The target is a KTSC domain-containing protein from Hymenobacter.

Target sequence: MPYSLQTFQSIPFEQQVTVVWNEGKYIATRYEEEDTVGLYHMDGGFFVELYYDSYQNKMVERTNSFSDPEGLEDYTPYVKLNDLM

Starting nanobody, numbered sequentially along the chain: EVQLVESGGGLVQAGGSLRLSCAASGSISEDNLMRWYRQAPGKQRELVASITPGGRTYYVDSVKGRFTISRDNAENTLYLQMNSLKPEDTAVYYCWDLDPPNRFTEYWGQGTQVTVSS

All structures and effects on binding described here were computed, and none was measured in a laboratory.

The first design changed Asp31 to Arg in the binder's CDR1, and predicted binding was essentially unchanged. Aspartate had hydrogen-bonded to target Tyr26 and, through a backbone bond, to target Tyr31. Arginine kept only the latter, suggesting that the Tyr26 bond mattered little. The starting design remained the baseline.

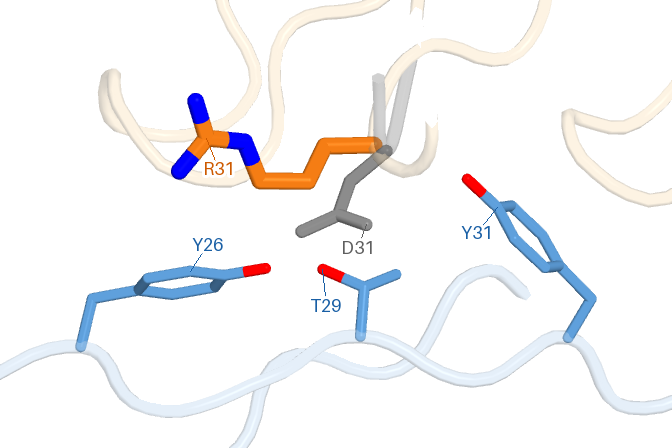
Asp31 to Arg near target Tyr26, Thr29 and Tyr31, with the old side chain gray, the new one orange and target residues blue. These views use one predicted model apiece and draw its polar contacts as dashes; the text goes by what most predictions agree on, which may be fewer bonds.

With Glu106 changed to Ser in CDR3, computed binding went down sharply. Glutamate had hydrogen-bonded to target Tyr52 and lain against target Lys58 in a salt bridge. The variant could not be placed reliably on the target, plausibly because a short, neutral serine cannot replace that charge pairing.

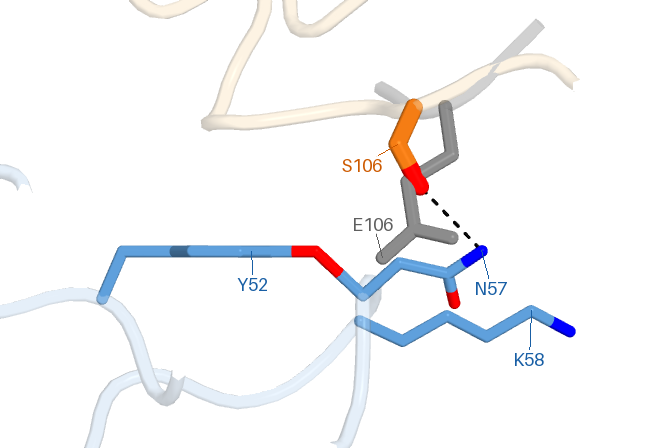
Glu106 to Ser near target Tyr52, Asn57 and Lys58.

Changing Arg56 to Leu in CDR2 greatly reduced predicted binding and left the complex uncertain. The arginine had only grazed target Tyr31, so its contacts did not explain the loss.

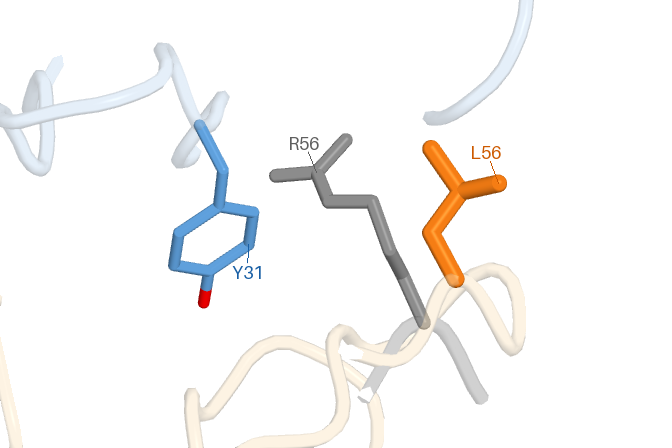
Arg56 to Leu beside target Tyr31.

The next edit, Arg35 to Trp in CDR1, sent computed binding far down. Arginine had hydrogen-bonded to both the backbone and side chain of target Ser54 and rested against Ser54 and Tyr55. Tryptophan removed a positive charge close to target Lys58, but gave no dependable binding mode. Its rigid ring probably could not reproduce those hydrogen bonds.

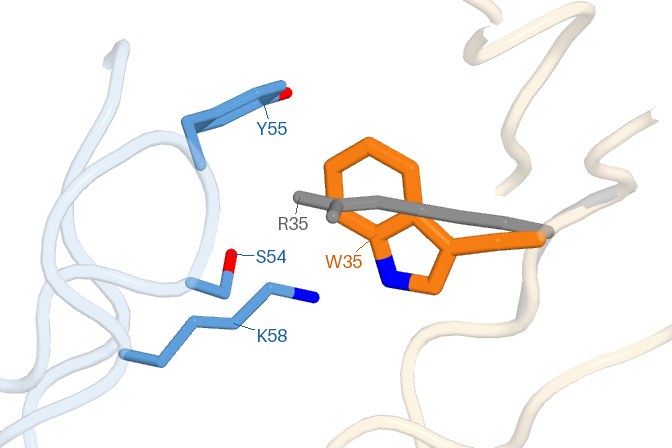
Arg35 to Trp, overlaid on the earlier pose, with target Ser54, Tyr55 and Lys58.

Predicted binding was also much reduced by Arg56 to His, again with no trustworthy placement. A polar ring served no better than leucine. Arginine's length or charge may have mattered in a way its faint touch on target Tyr31 did not reveal.

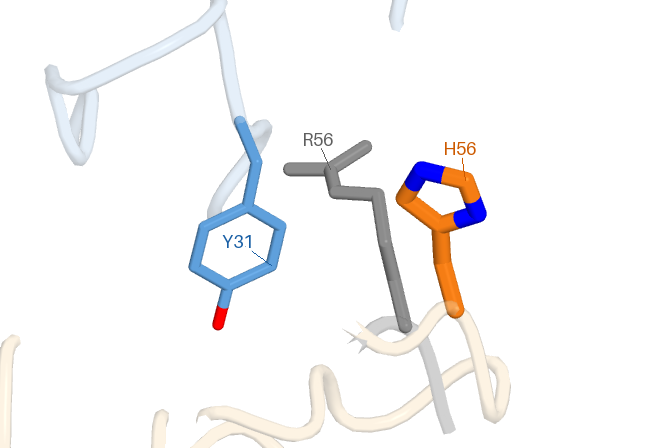
Arg56 to His beside target Tyr31.

One design combined Pro101 to Leu with Arg103 to Tyr in CDR3, and computed binding went down steeply. Proline had sat against target Tyr26, while arginine lay on target Trp21 and hydrogen-bonded to its backbone. No convincing complex emerged, and either edit could have been responsible.

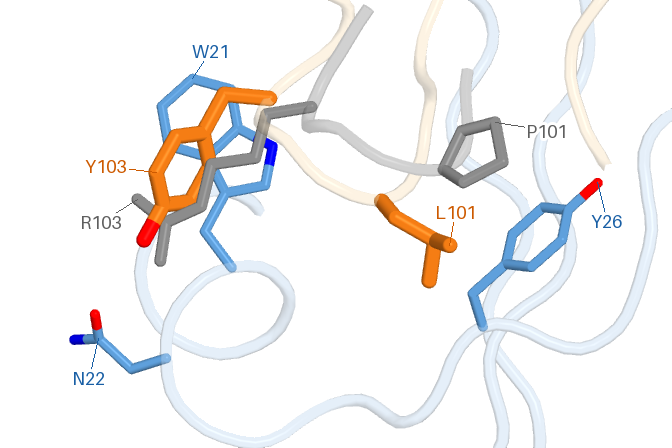
Pro101 to Leu and Arg103 to Tyr near target Trp21, Asn22 and Tyr26.

Tyr58 to Arg, in CDR2, improved predicted binding. The tyrosine had made no consistent contact, whereas arginine hydrogen-bonded to target Tyr55. A long, positive side chain likely suited this spot, near the target's acidic Glu33 and Glu34. This design became the baseline.

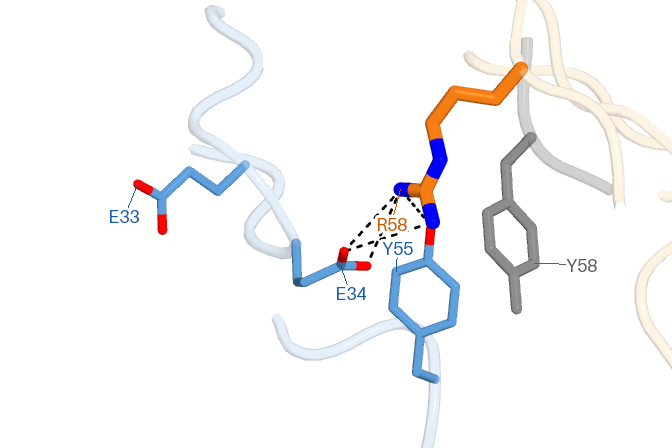
Tyr58 to Arg near target Glu33, Glu34 and Tyr55.

When Arg103 was changed to Lys, computed binding went down. Lysine still lay on target Trp21 but lacked the hydrogen bond to its backbone, and binder Asp31 lost its bond to target Tyr26. Charge alone was apparently not enough; arginine's flat guanidinium group may suit the tryptophan better.

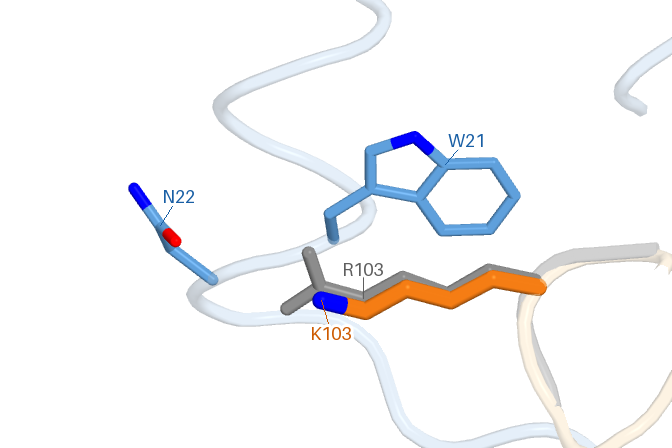
Arg103 to Lys beside target Trp21 and Asn22.

Asn32 to Arg in CDR1 left predicted binding about unchanged. Both side chains only brushed target Tyr31. Elsewhere, binder Asp31 lost its bond to target Tyr26 and binder Thr52 stopped packing against target Tyr31, at no evident cost. The edit was not kept.

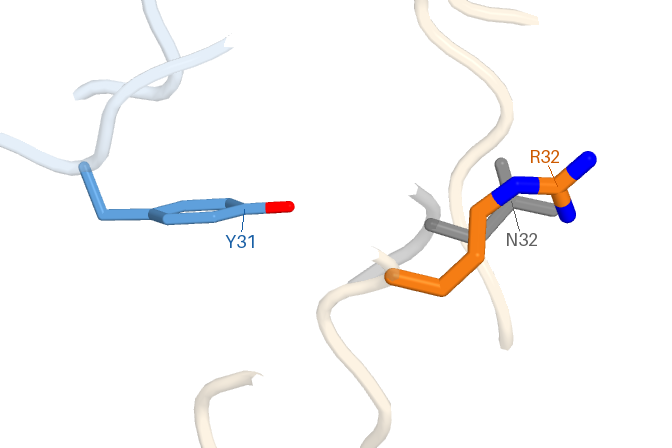
Asn32 to Arg beside target Tyr31.

Pairing Leu33 to Pro in CDR1 with Arg58 to Glu reduced predicted binding severely, and the binder's position became uncertain. Leucine had packed against target Tyr31 and shared a backbone hydrogen bond with it, which proline, lacking an amide hydrogen, might disrupt. Glutamate replaced the arginine bonded to target Tyr55 and could have been repelled by the acidic loop nearby. The two effects could not be separated.

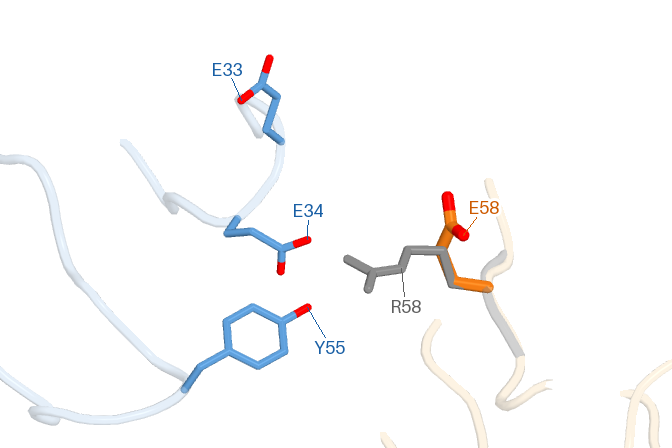
Arg58 to Glu, overlaid on the earlier pose, with target Glu33, Glu34 and Tyr55.

Computed binding went far down with Glu106 to Gln, which gave no reliable complex. Glutamine has nearly the same shape and can hydrogen-bond, but cannot form the salt bridge with target Lys58. Together with the serine result, this pointed to the negative charge as the important feature.

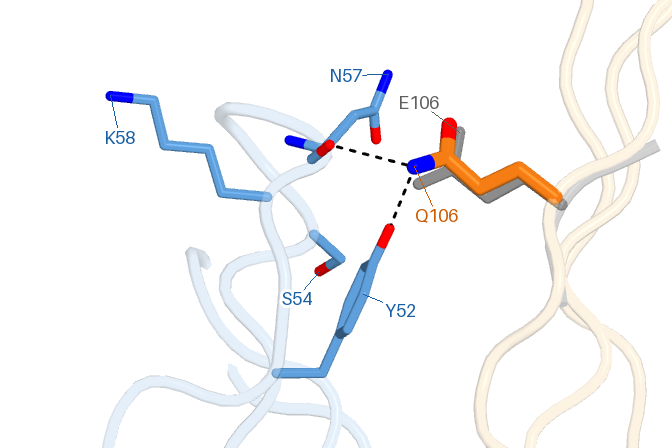
Glu106 to Gln near target Tyr52, Ser54, Asn57 and Lys58.

A design carrying Leu33 to Glu and Pro101 to Ala improved predicted binding. Glutamate preserved the backbone bond and packing with target Tyr31, and alanine stayed against target Tyr26. Binder Pro100 now also reached Tyr26, perhaps because the loop settled differently. The hydrogen bonds from binder Asp31 to target Tyr26 and from binder Glu106 to target Tyr52 disappeared. Neither edit could be credited alone, and both entered the baseline.

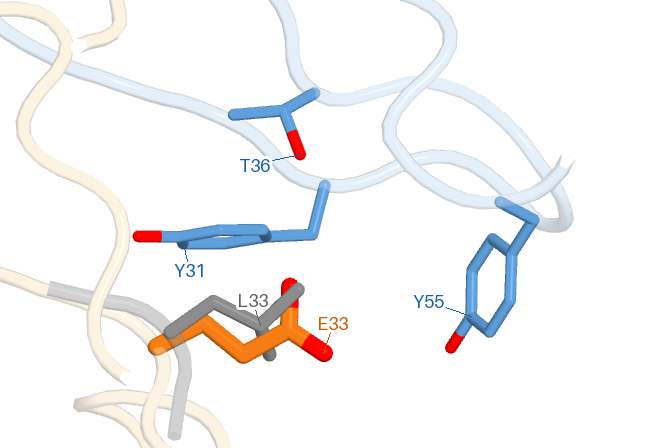
Leu33 to Glu near target Tyr31, Thr36 and Tyr55.

Asn32 to Arg was tried on this new background, and computed binding went up. The residue still made only glancing contact with target Tyr31, but binder Arg35 no longer sat close to the like-charged target Lys58. The benefit may therefore have been indirect, and dependent on the preceding pair of edits. Arg32 joined the baseline.

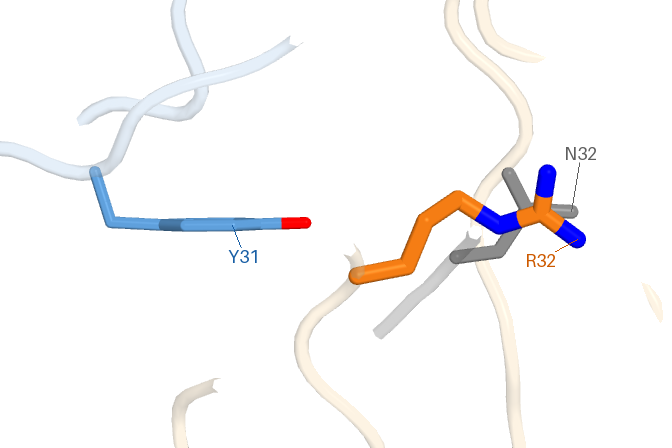
Asn32 to Arg in the updated binder, beside target Tyr31.

Predicted binding was reduced by Arg103 to Gly. In this baseline, arginine rested on target Trp21 without the earlier hydrogen bond, while glycine hardly reached it. Covering the tryptophan therefore seemed valuable in itself, although glycine may also have loosened the loop.

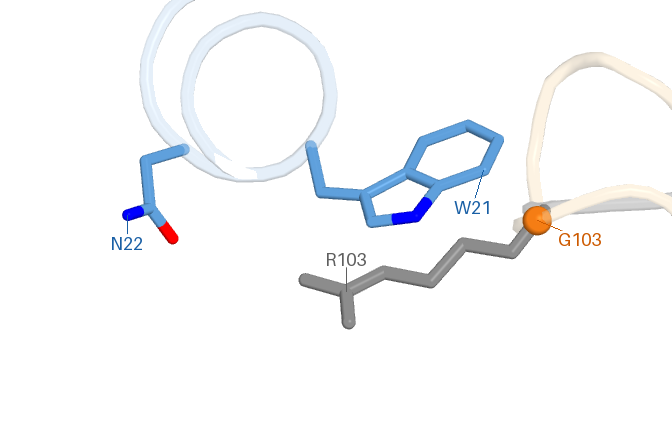
Arg103 to Gly beside target Trp21 and Asn22.

With Arg56 changed to Pro, computed binding went down heavily and no credible pose remained. The arginine had been only marginally in contact, now with target Glu33. Proline may have distorted CDR2, but leucine and histidine had fared as poorly, so losing arginine was the likelier cause, possibly through weaker attraction to the target's acidic loop.

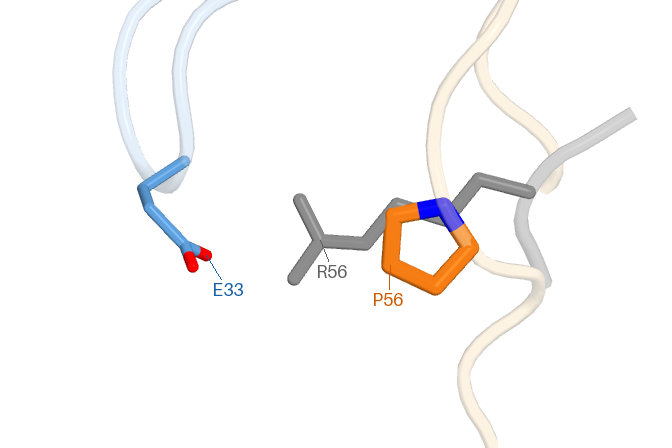
Arg56 to Pro, overlaid on the earlier pose, with target Glu33.

Two CDR1 edits together, Asp31 to Leu and Glu33 to Ile, reduced predicted binding. Aspartate had shared a backbone bond with target Tyr31 and packed against target Tyr78; leucine merely skimmed Tyr31. Isoleucine retained the backbone bond and packing with Tyr31, but lost a hydrogen bond that glutamate made to target Tyr55 in this baseline. Either loss could have contributed.

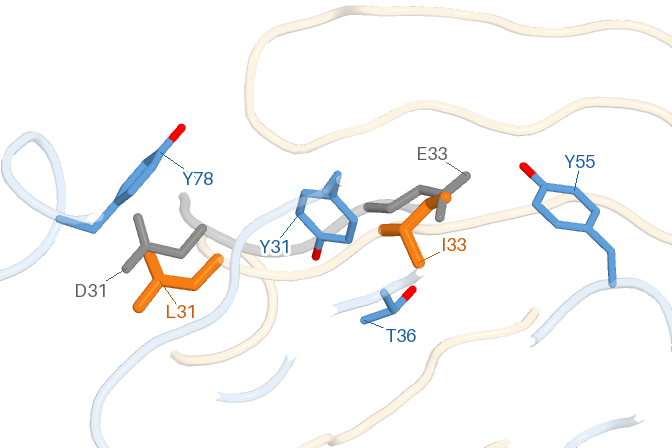
Asp31 to Leu and Glu33 to Ile near target Tyr31, Thr36, Tyr55 and Tyr78.

Asp31 to Asn left predicted binding roughly unchanged, and the baseline stood. Asparagine kept only faint contact with target Tyr31 and Tyr78, so aspartate's charge and contacts appeared dispensable. That hinted, without proving it, that Glu33 to Ile had been the costlier edit in the previous design.

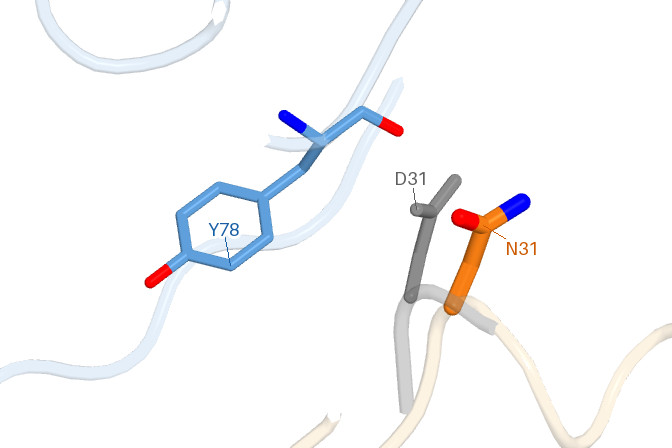
Asp31 to Asn beside target Tyr78.

Ala101 to Trp, combined with Arg103 to Ile, greatly reduced predicted binding and left the pose unresolved. Alanine had fitted against target Tyr26 and arginine against target Trp21. Tryptophan may have been too bulky, or isoleucine a poor substitute for arginine; the pair did not distinguish these explanations.

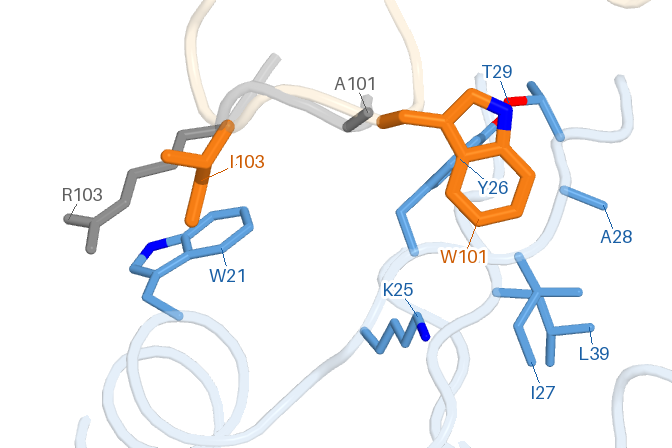
Ala101 to Trp and Arg103 to Ile, overlaid on the earlier pose, near target Trp21, Tyr26 and Thr29.

The best design overall carried Asn32 to Arg, Leu33 to Glu, Tyr58 to Arg and Pro101 to Ala. Its predicted binding was greatly improved over the start, and its interface was modelled with confidence.

Final sequence: EVQLVESGGGLVQAGGSLRLSCAASGSISEDREMRWYRQAPGKQRELVASITPGGRTRYVDSVKGRFTISRDNAENTLYLQMNSLKPEDTAVYYCWDLDPANRFTEYWGQGTQVTVSS

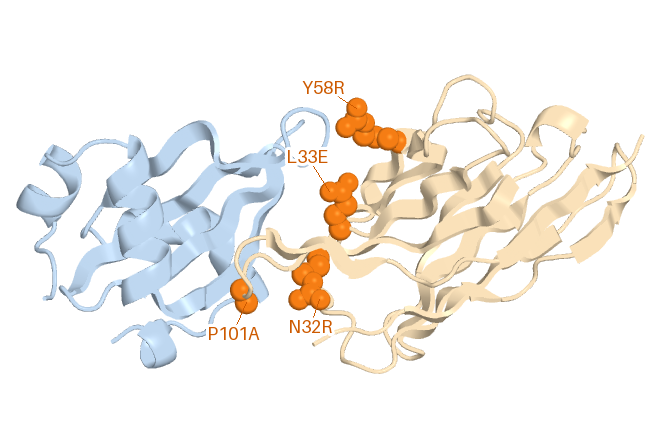
The final complex, with the target pale blue, the binder pale orange and side chains that differ from the start as orange spheres.

The predictions favored a nonpolar core bordered by specific polar and charged side chains. In that core, binder Phe104 packed against target Trp21, Thr36, Leu50, Tyr52 and Val60. Binder Leu98 met target Thr36 and Tyr52, and binder Pro100 lay on target Tyr26 and Thr29, with a backbone bond to Tyr40. These binder positions were never edited, so their importance rested on contacts alone.

Around the core, the predictions favored a negative charge at binder position 106 for target Lys58, and arginines at 35 for target Ser54, at 103 for target Trp21, and at 58, which ended in a salt bridge with target Glu34. The best combination also had glutamate at binder position 33, contacting target Tyr31 and Tyr55, and a small residue at 101 against target Tyr26. Binder position 31 tolerated arginine and asparagine, while arginine at 32 helped only on the later background.

The predictions argued against neutralizing binder Glu106, replacing Arg35 with a bulky ring, shortening Arg103, or changing Arg56 despite its slight contact. Proline at 33, glutamate at 58 and larger side chains at 101 also merited caution, though each was tested only alongside another edit.